# Fitting a minibinder to Lysobacter heme oxygenase

How does a small protein grip a surface that is part oily, part charged? This site on heme oxygenase from Lysobacter mixes leucines with arginines and acidic residues, across helices, loops and a short strand. A binder must cover the greasy parts without stranding polar groups away from water.

Target sequence: MRRLAVFSPFAGPSLDTLHQQLRSATAAQHRDLDAMLADSLDDRRGYLRYLLGMLSLVELLAPPPAAVDARSAWTEWFDPQRRALLHQDLRELGLLPLAYRPAALPASCWMGANYVLEGSALGARVLLRAAERLRLRDPRVPLAFLRHHARPGDRWPRFLDELQTLDGDLRDDAARGARHAFALVADALIEKESA

Starting binder, 84 residues: MESEDLKKIKKALKEVKKTNPDAKLKVFPLNKDPDPKIMPSVYQINIKIKGTDEEKIKITNEIVKKIVASGASKNPLIIRIIGD

A model of the two together, with the target as the first chain:
Amino acid sequence: MRRLAVFSPFAGPSLDTLHQQLRSATAAQHRDLDAMLADSLDDRRGYLRYLLGMLSLVELLAPPPAAVDARSAWTEWFDPQRRALLHQDLRELGLLPLAYRPAALPASCWMGANYVLEGSALGARVLLRAAERLRLRDPRVPLAFLRHHARPGDRWPRFLDELQTLDGDLRDDAARGARHAFALVADALIEKESA
Amino acid sequence: MESEDLKKIKKALKEVKKTNPDAKLKVFPLNKDPDPKIMPSVYQINIKIKGTDEEKIKITNEIVKKIVASGASKNPLIIRIIGD
Repeated sequence: MRRLAVFSPFAGPSLDTLHQQLRSATAAQHRDLDAMLADSLDDRRGYLRYLLGMLSLVELLAPPPAAVDARSAWTEWFDPQRRALLHQDLRELGLLPLAYRPAALPASCWMGANYVLEGSALGARVLLRAAERLRLRDPRVPLAFLRHHARPGDRWPRFLDELQTLDGDLRDDAARGARHAFALVADALIEKESA
Repeated sequence: MESEDLKKIKKALKEVKKTNPDAKLKVFPLNKDPDPKIMPSVYQINIKIKGTDEEKIKITNEIVKKIVASGASKNPLIIRIIGD
């Protein structure tokens, strides 16, 4: 059985990098999340749970923290198209995602949470292939978010370079943000009973 | 143990139910171990109604208005609302 990798942060070369610290801090959560998703894209219902997990993460990250560090590349990492396409796909699946977000995360926490989102893009190519197979059996399966999220490019190594600018206590805050982001996605994948 | 914010959200939903008796409204906390100084509490509210998307948007706006008026959050929070 082929395992699907939803959140597959790429292994870094150095033990002193924030990338390595975040990977180590979230390794167990990553494995647990991959196990939860192992067969999730076999049907439309599991795909919906994946999209809802991604919705939780995308909504946590919007809006980005602009007020703390205006020269920060953090505003570059906010991609409103991910949110728009995710909403579009969920509407096609019969859901109407709406959110209320009064404030942005603190900047270092945002970077740690965004580590989870940007890292999940590496695994998104595998998930896209699985979702494309699902669409052959169920043509109503929408792919707009996942096609966008899985796009090739240099986004991940550039984000890792930005992570290296965090120091001291900000690294610990980023690790906490990453752990909470993983937990949020995992909890959203648990199907909630209907009302 | 139920937080004060969740209690206020549930109360707000009961008020929305009074004006929308055919709607089924349910709230779920989505993060198990929030750190309110760093991470907001996140709640999902499911709306189930035999209505149009326009009706679901109207109920959603009412929910947000009631929750804001309730003062549900001393700390940042995110409310994800899903119409089914």

Every structure and outcome here is computed, with no assay behind it. Each variant makes one substitution in the reference, the best binder so far, which stays in place unless bettered. Target residues are marked as such; all others are the binder's.

## 1. D35H

Problem: Loop residue D35 grazes target R176. Is predicted binding lower or higher after D35H?

Solution: Much lower, with no reliable placement on the target. Losing a negative charge near arginine may be responsible.

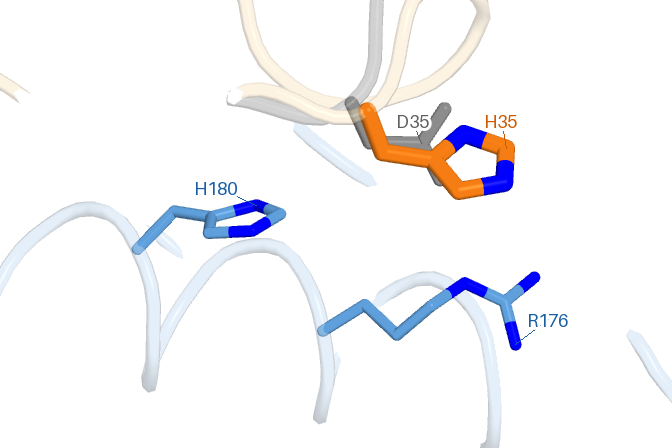
D35H overlaid on the reference pose near target R176 and H180, with the old side chain gray, the new one orange and target residues blue. Only one of the repeated predictions is pictured each time, with dashes for its possible hydrogen bonds; the text follows the consensus of the predictions, so the two can differ.

## 2. I57M

Problem: I57, in helix 2, brushes target L96 and L98. Does I57M improve modelled binding?

Solution: No, it is a large regression, and the pose becomes uncertain. Flexible methionine may fit less well than branched isoleucine.

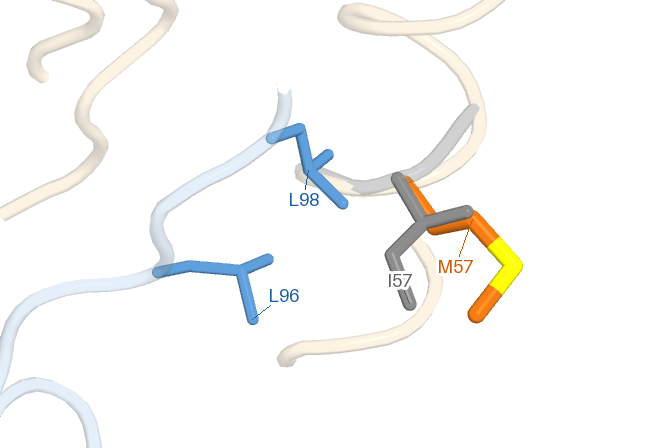
I57M overlaid on the reference pose, with target L96 and L98.

## 3. L77Y

Problem: L77, in strand 3, lightly meets target Y100 and P102. Any predicted binding penalty from L77Y?

Solution: Yes, a penalty, and no dependable pose emerges. An aromatic ring may be too bulky here.

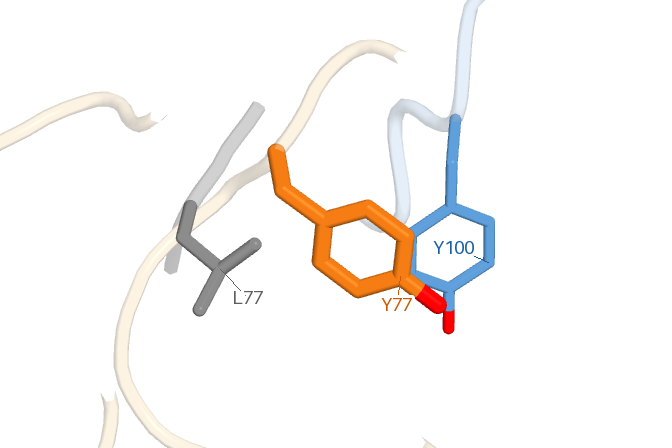
L77Y overlaid on the reference pose, with target Y100.

## 4. K24L

Problem: K24, in strand 1, rests against the target's last residue, A195. Does K24L make the binder less effective in the prediction?

Solution: No, about equally effective. L24 keeps no consistent contact, and R80 loses its hydrogen bond to target S56. The lysine's charge seems dispensable.

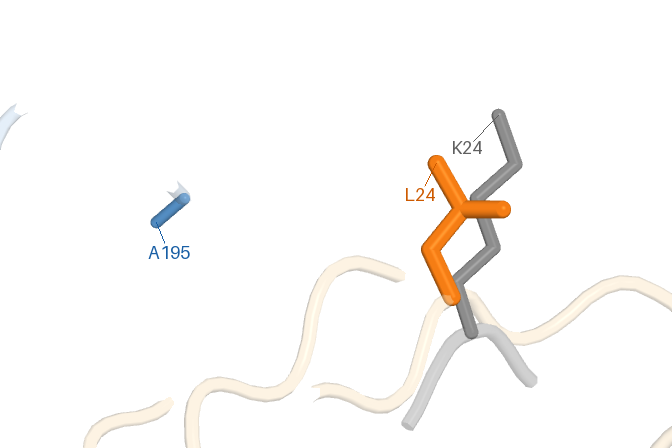
K24L with target A195.

## 5. T60S

Problem: T60, in helix 2, leans on target L98. Is predicted binding lower or higher after T60S?

Solution: Much higher, making this the reference. Serine only skims target L98, while D53 gains contact with target L96, and R80 with target S56 and E59. M39 leaves target L60. Removing a methyl group may let the surrounding surfaces settle together.

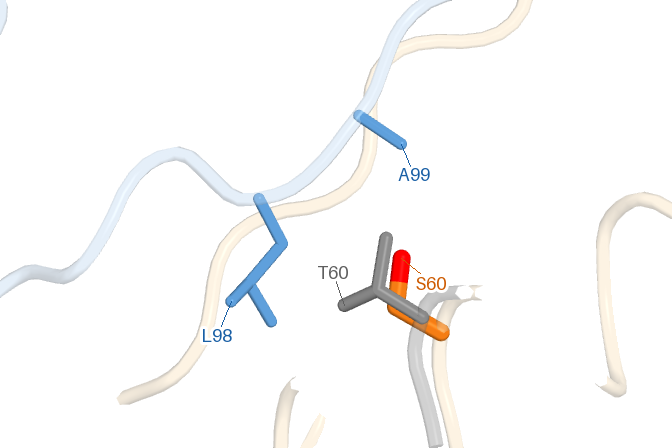
T60S with target L98 and A99.

## 6. P76L

Problem: P76, in strand 3, just reaches target A103. Is P76L an improvement in computed binding?

Solution: Yes, and it joins T60S in the reference. The pose shifts: L76 nestles against target L60 and R101, M39 regains target L60, and S73 and L77 make backbone hydrogen bonds to target Y100. The contacts D53 and R80 just gained disappear. Leucine offers more hydrophobic reach and the backbone NH that proline lacks; either could favor the new alignment.

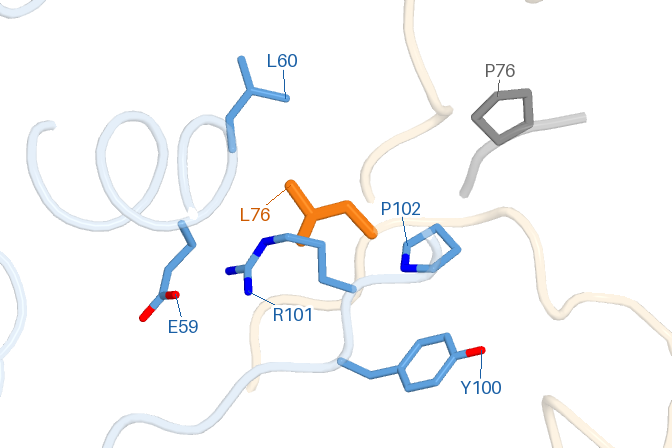
P76L with the old binder overlaid on the new pose, near target L60, Y100 and R101.

## 7. I78W

Problem: I78, in strand 3, now lies against target S56 and E59. Does I78W carry a predicted penalty?

Solution: Yes, a heavy one, with no trustworthy pose. Tryptophan probably needs more room than this helix face allows.

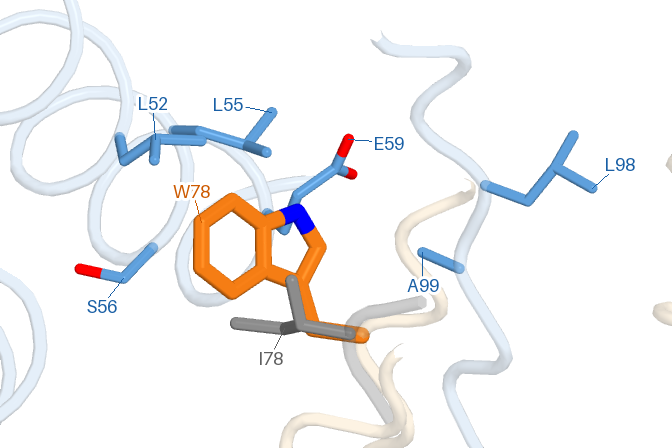
I78W overlaid on the reference pose, near target L55, S56 and E59.

## 8. L76Y

Problem: L76 contacts target L60 and R101. Does L76Y render the modelled binder less effective?

Solution: Yes, far less. Tyrosine keeps both contacts, adds target P102 and A103, and hydrogen-bonds to the latter's backbone. However, P40 loses target L60 and strand 1 contacts rearrange. Accommodating the ring may cost more elsewhere than it earns locally.

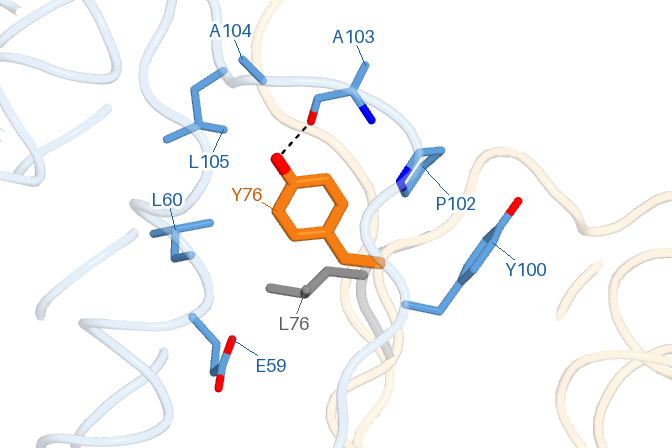
L76Y with target L60, P102 and A103.

## 9. I38M

Problem: Loop residue I38 sits against target C109 and R176. Is expected binding lower or higher after I38M?

Solution: Much lower. The binder adopts a different pose, with M38 only grazing target R44 and R140. Isoleucine's compact shape may help anchor this loop.

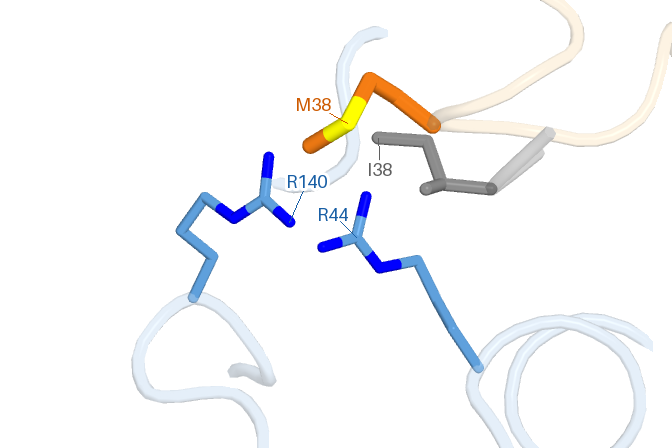
I38M with the old binder overlaid on the new pose, near target R44 and R140.

## 10. I81F

Problem: I81, in strand 3, meets target L96 through packing and a backbone hydrogen bond. Does I81F improve predicted binding?

Solution: No, it is a regression. The ring touches target L96 and L98, but the hydrogen bond goes, and R80 and I82 lose target L95. Extra bulk may pry the paired strands apart.

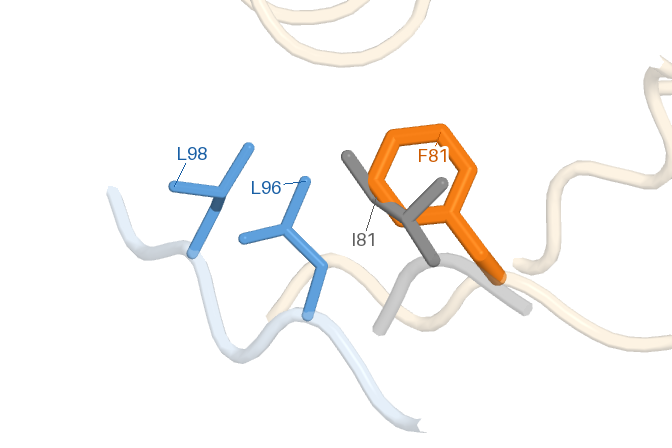
I81F with target L96 and L98.

## 11. S73D

Problem: Loop residue S73 has a backbone hydrogen bond to target Y100. Any computed binding penalty from S73D?

Solution: Yes, a large one, and the binder's placement becomes unclear. A carboxylate may be costly to strip of water here.

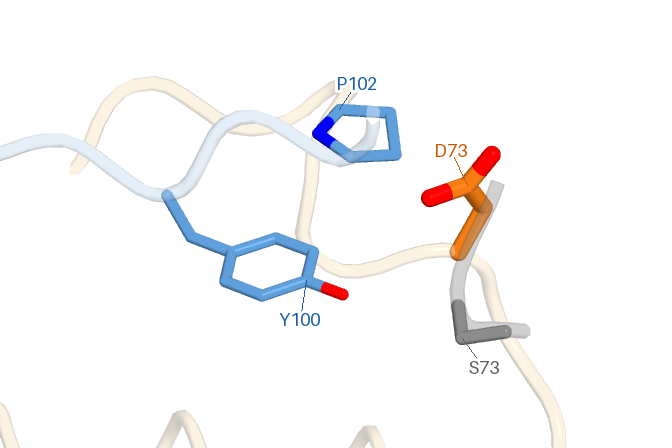
S73D overlaid on the reference pose, with target Y100 and P102.

## 12. I79L

Problem: I79, in strand 3, touches target L98 and pairs with its backbone. Is the binder predicted to be less effective with I79L?

Solution: No, about equally effective, so isoleucine stays. Leucine keeps both interactions and adds target A99, while I81 gains target L98. Preserving size and backbone pairing probably makes the swap tolerable.

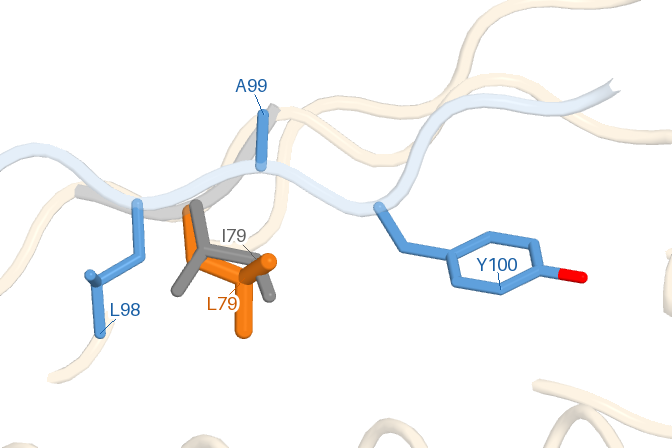
I79L with target L98, A99 and Y100.

## 13. K24Y

Problem: K24 still adjoins target A195. Is modelled binding lower or higher after K24Y?

Solution: Much lower, with no convincing pose. Leucine was tolerated earlier, so the ring is a likelier cause than the lost charge, though the contacts offer no explanation.

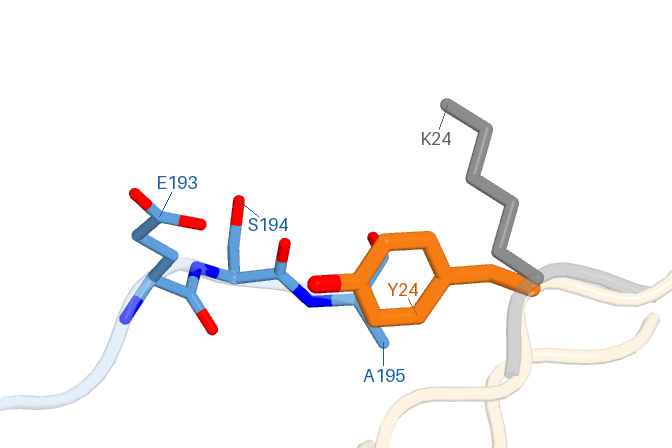
K24Y overlaid on the reference pose, with target E193, S194 and A195.

## 14. L30F

Problem: Loop residue L30 covers target L184, D187 and A188. Does L30F represent an improvement in predicted binding?

Solution: Yes, and it is carried forward. Phenylalanine keeps those contacts and reaches target E191. I57 gains target L96 and L98, and P40 gains target R101, although S73 loses its hydrogen bond. This stretch of target helix seems to have room for a broad, flat side chain.

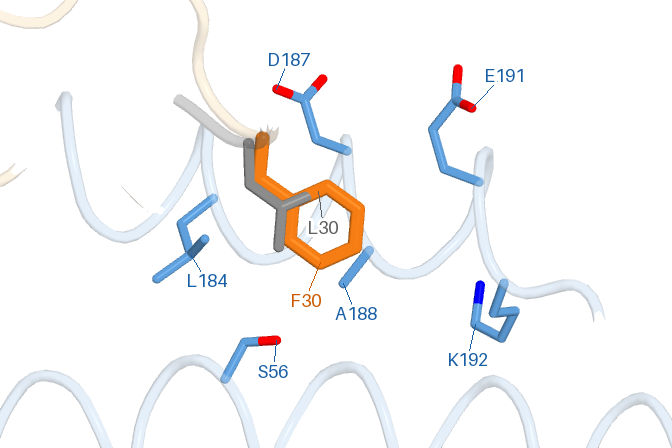
L30F with target L184, D187, A188 and E191.

## 15. I59L

Problem: I59, in helix 2, has no lasting target contact. Any predicted penalty from I59L?

Solution: Yes, a large one. Leucine makes no lasting contact either, yet F30 loses target E191, P40 loses target R101, and I57 loses target L98. Other contacts return, so the cause is unclear; altered packing within the binder is possible.

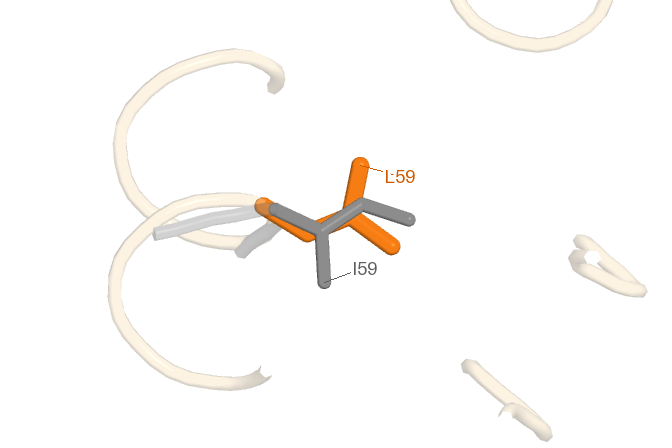
I59L, with no target residue near enough to draw.

## 16. L77F

Problem: L77 now lies against target E59, L60 and R101. Does L77F make the modelled binder less effective?

Solution: Yes, far less. F77 moves to target Y100, pairing with its backbone, while L76 takes over target L60 and R101. D35 loses its salt bridge to target R176, and F30 loses target E191. As with tyrosine, the ring may fit poorly, here apparently displacing the strand.

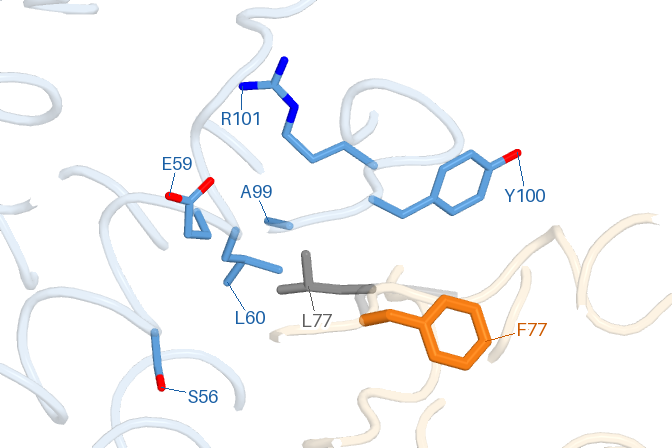
L77F with target E59, L60, Y100 and R101.

## What this target wants

The best design is T60S/P76L/L30F, with a confidently modelled interface and far better predicted binding than the start.

Final sequence: MESEDLKKIKKALKEVKKTNPDAKLKVFPFNKDPDPKIMPSVYQINIKIKGTDEEKIKISNEIVKKIVASGASKNLLIIRIIGD

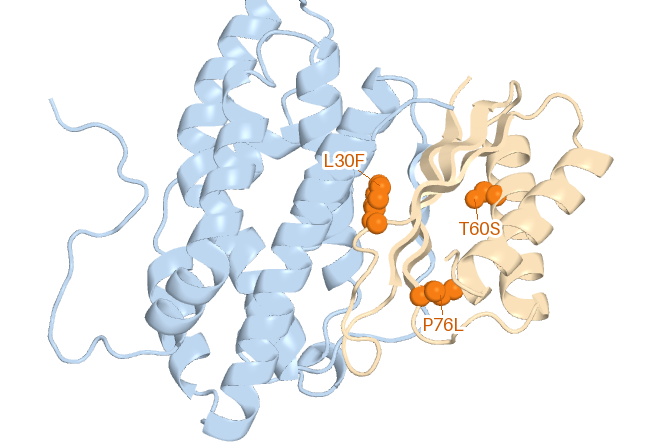
The final complex, with the target pale blue, the binder pale orange and the substituted side chains as orange spheres.

The predictions favor backbone pairing along the target's strand. The alignment shifts between designs, ending with I78, R80 and I82 bonded to target Y100, L98 and L96, respectively. Aliphatic side chains fill in around it: L77, I79 and I81 toward the neighboring target helix, and I57, V64 and V68 against the strand. Small serine is preferred at 60, and leucine at 76.

In the loops, the models favor aromatic F30 over target L184 and A188, with hydrophobic I38, M39 and P40 around target L105 and C109. Charges complete the interface: D35 pairs with target R176, D53 with target R91, and K26 with target E193, though only D35 was varied.

The predictions argue against aromatics at 24, 76, 77, 78 and 81, methionine at 38 and 57, histidine at 35, aspartate at 73, and even leucine at 59. They favor side chains that fit while preserving the surrounding interface, since extra local contacts alone do not ensure a gain.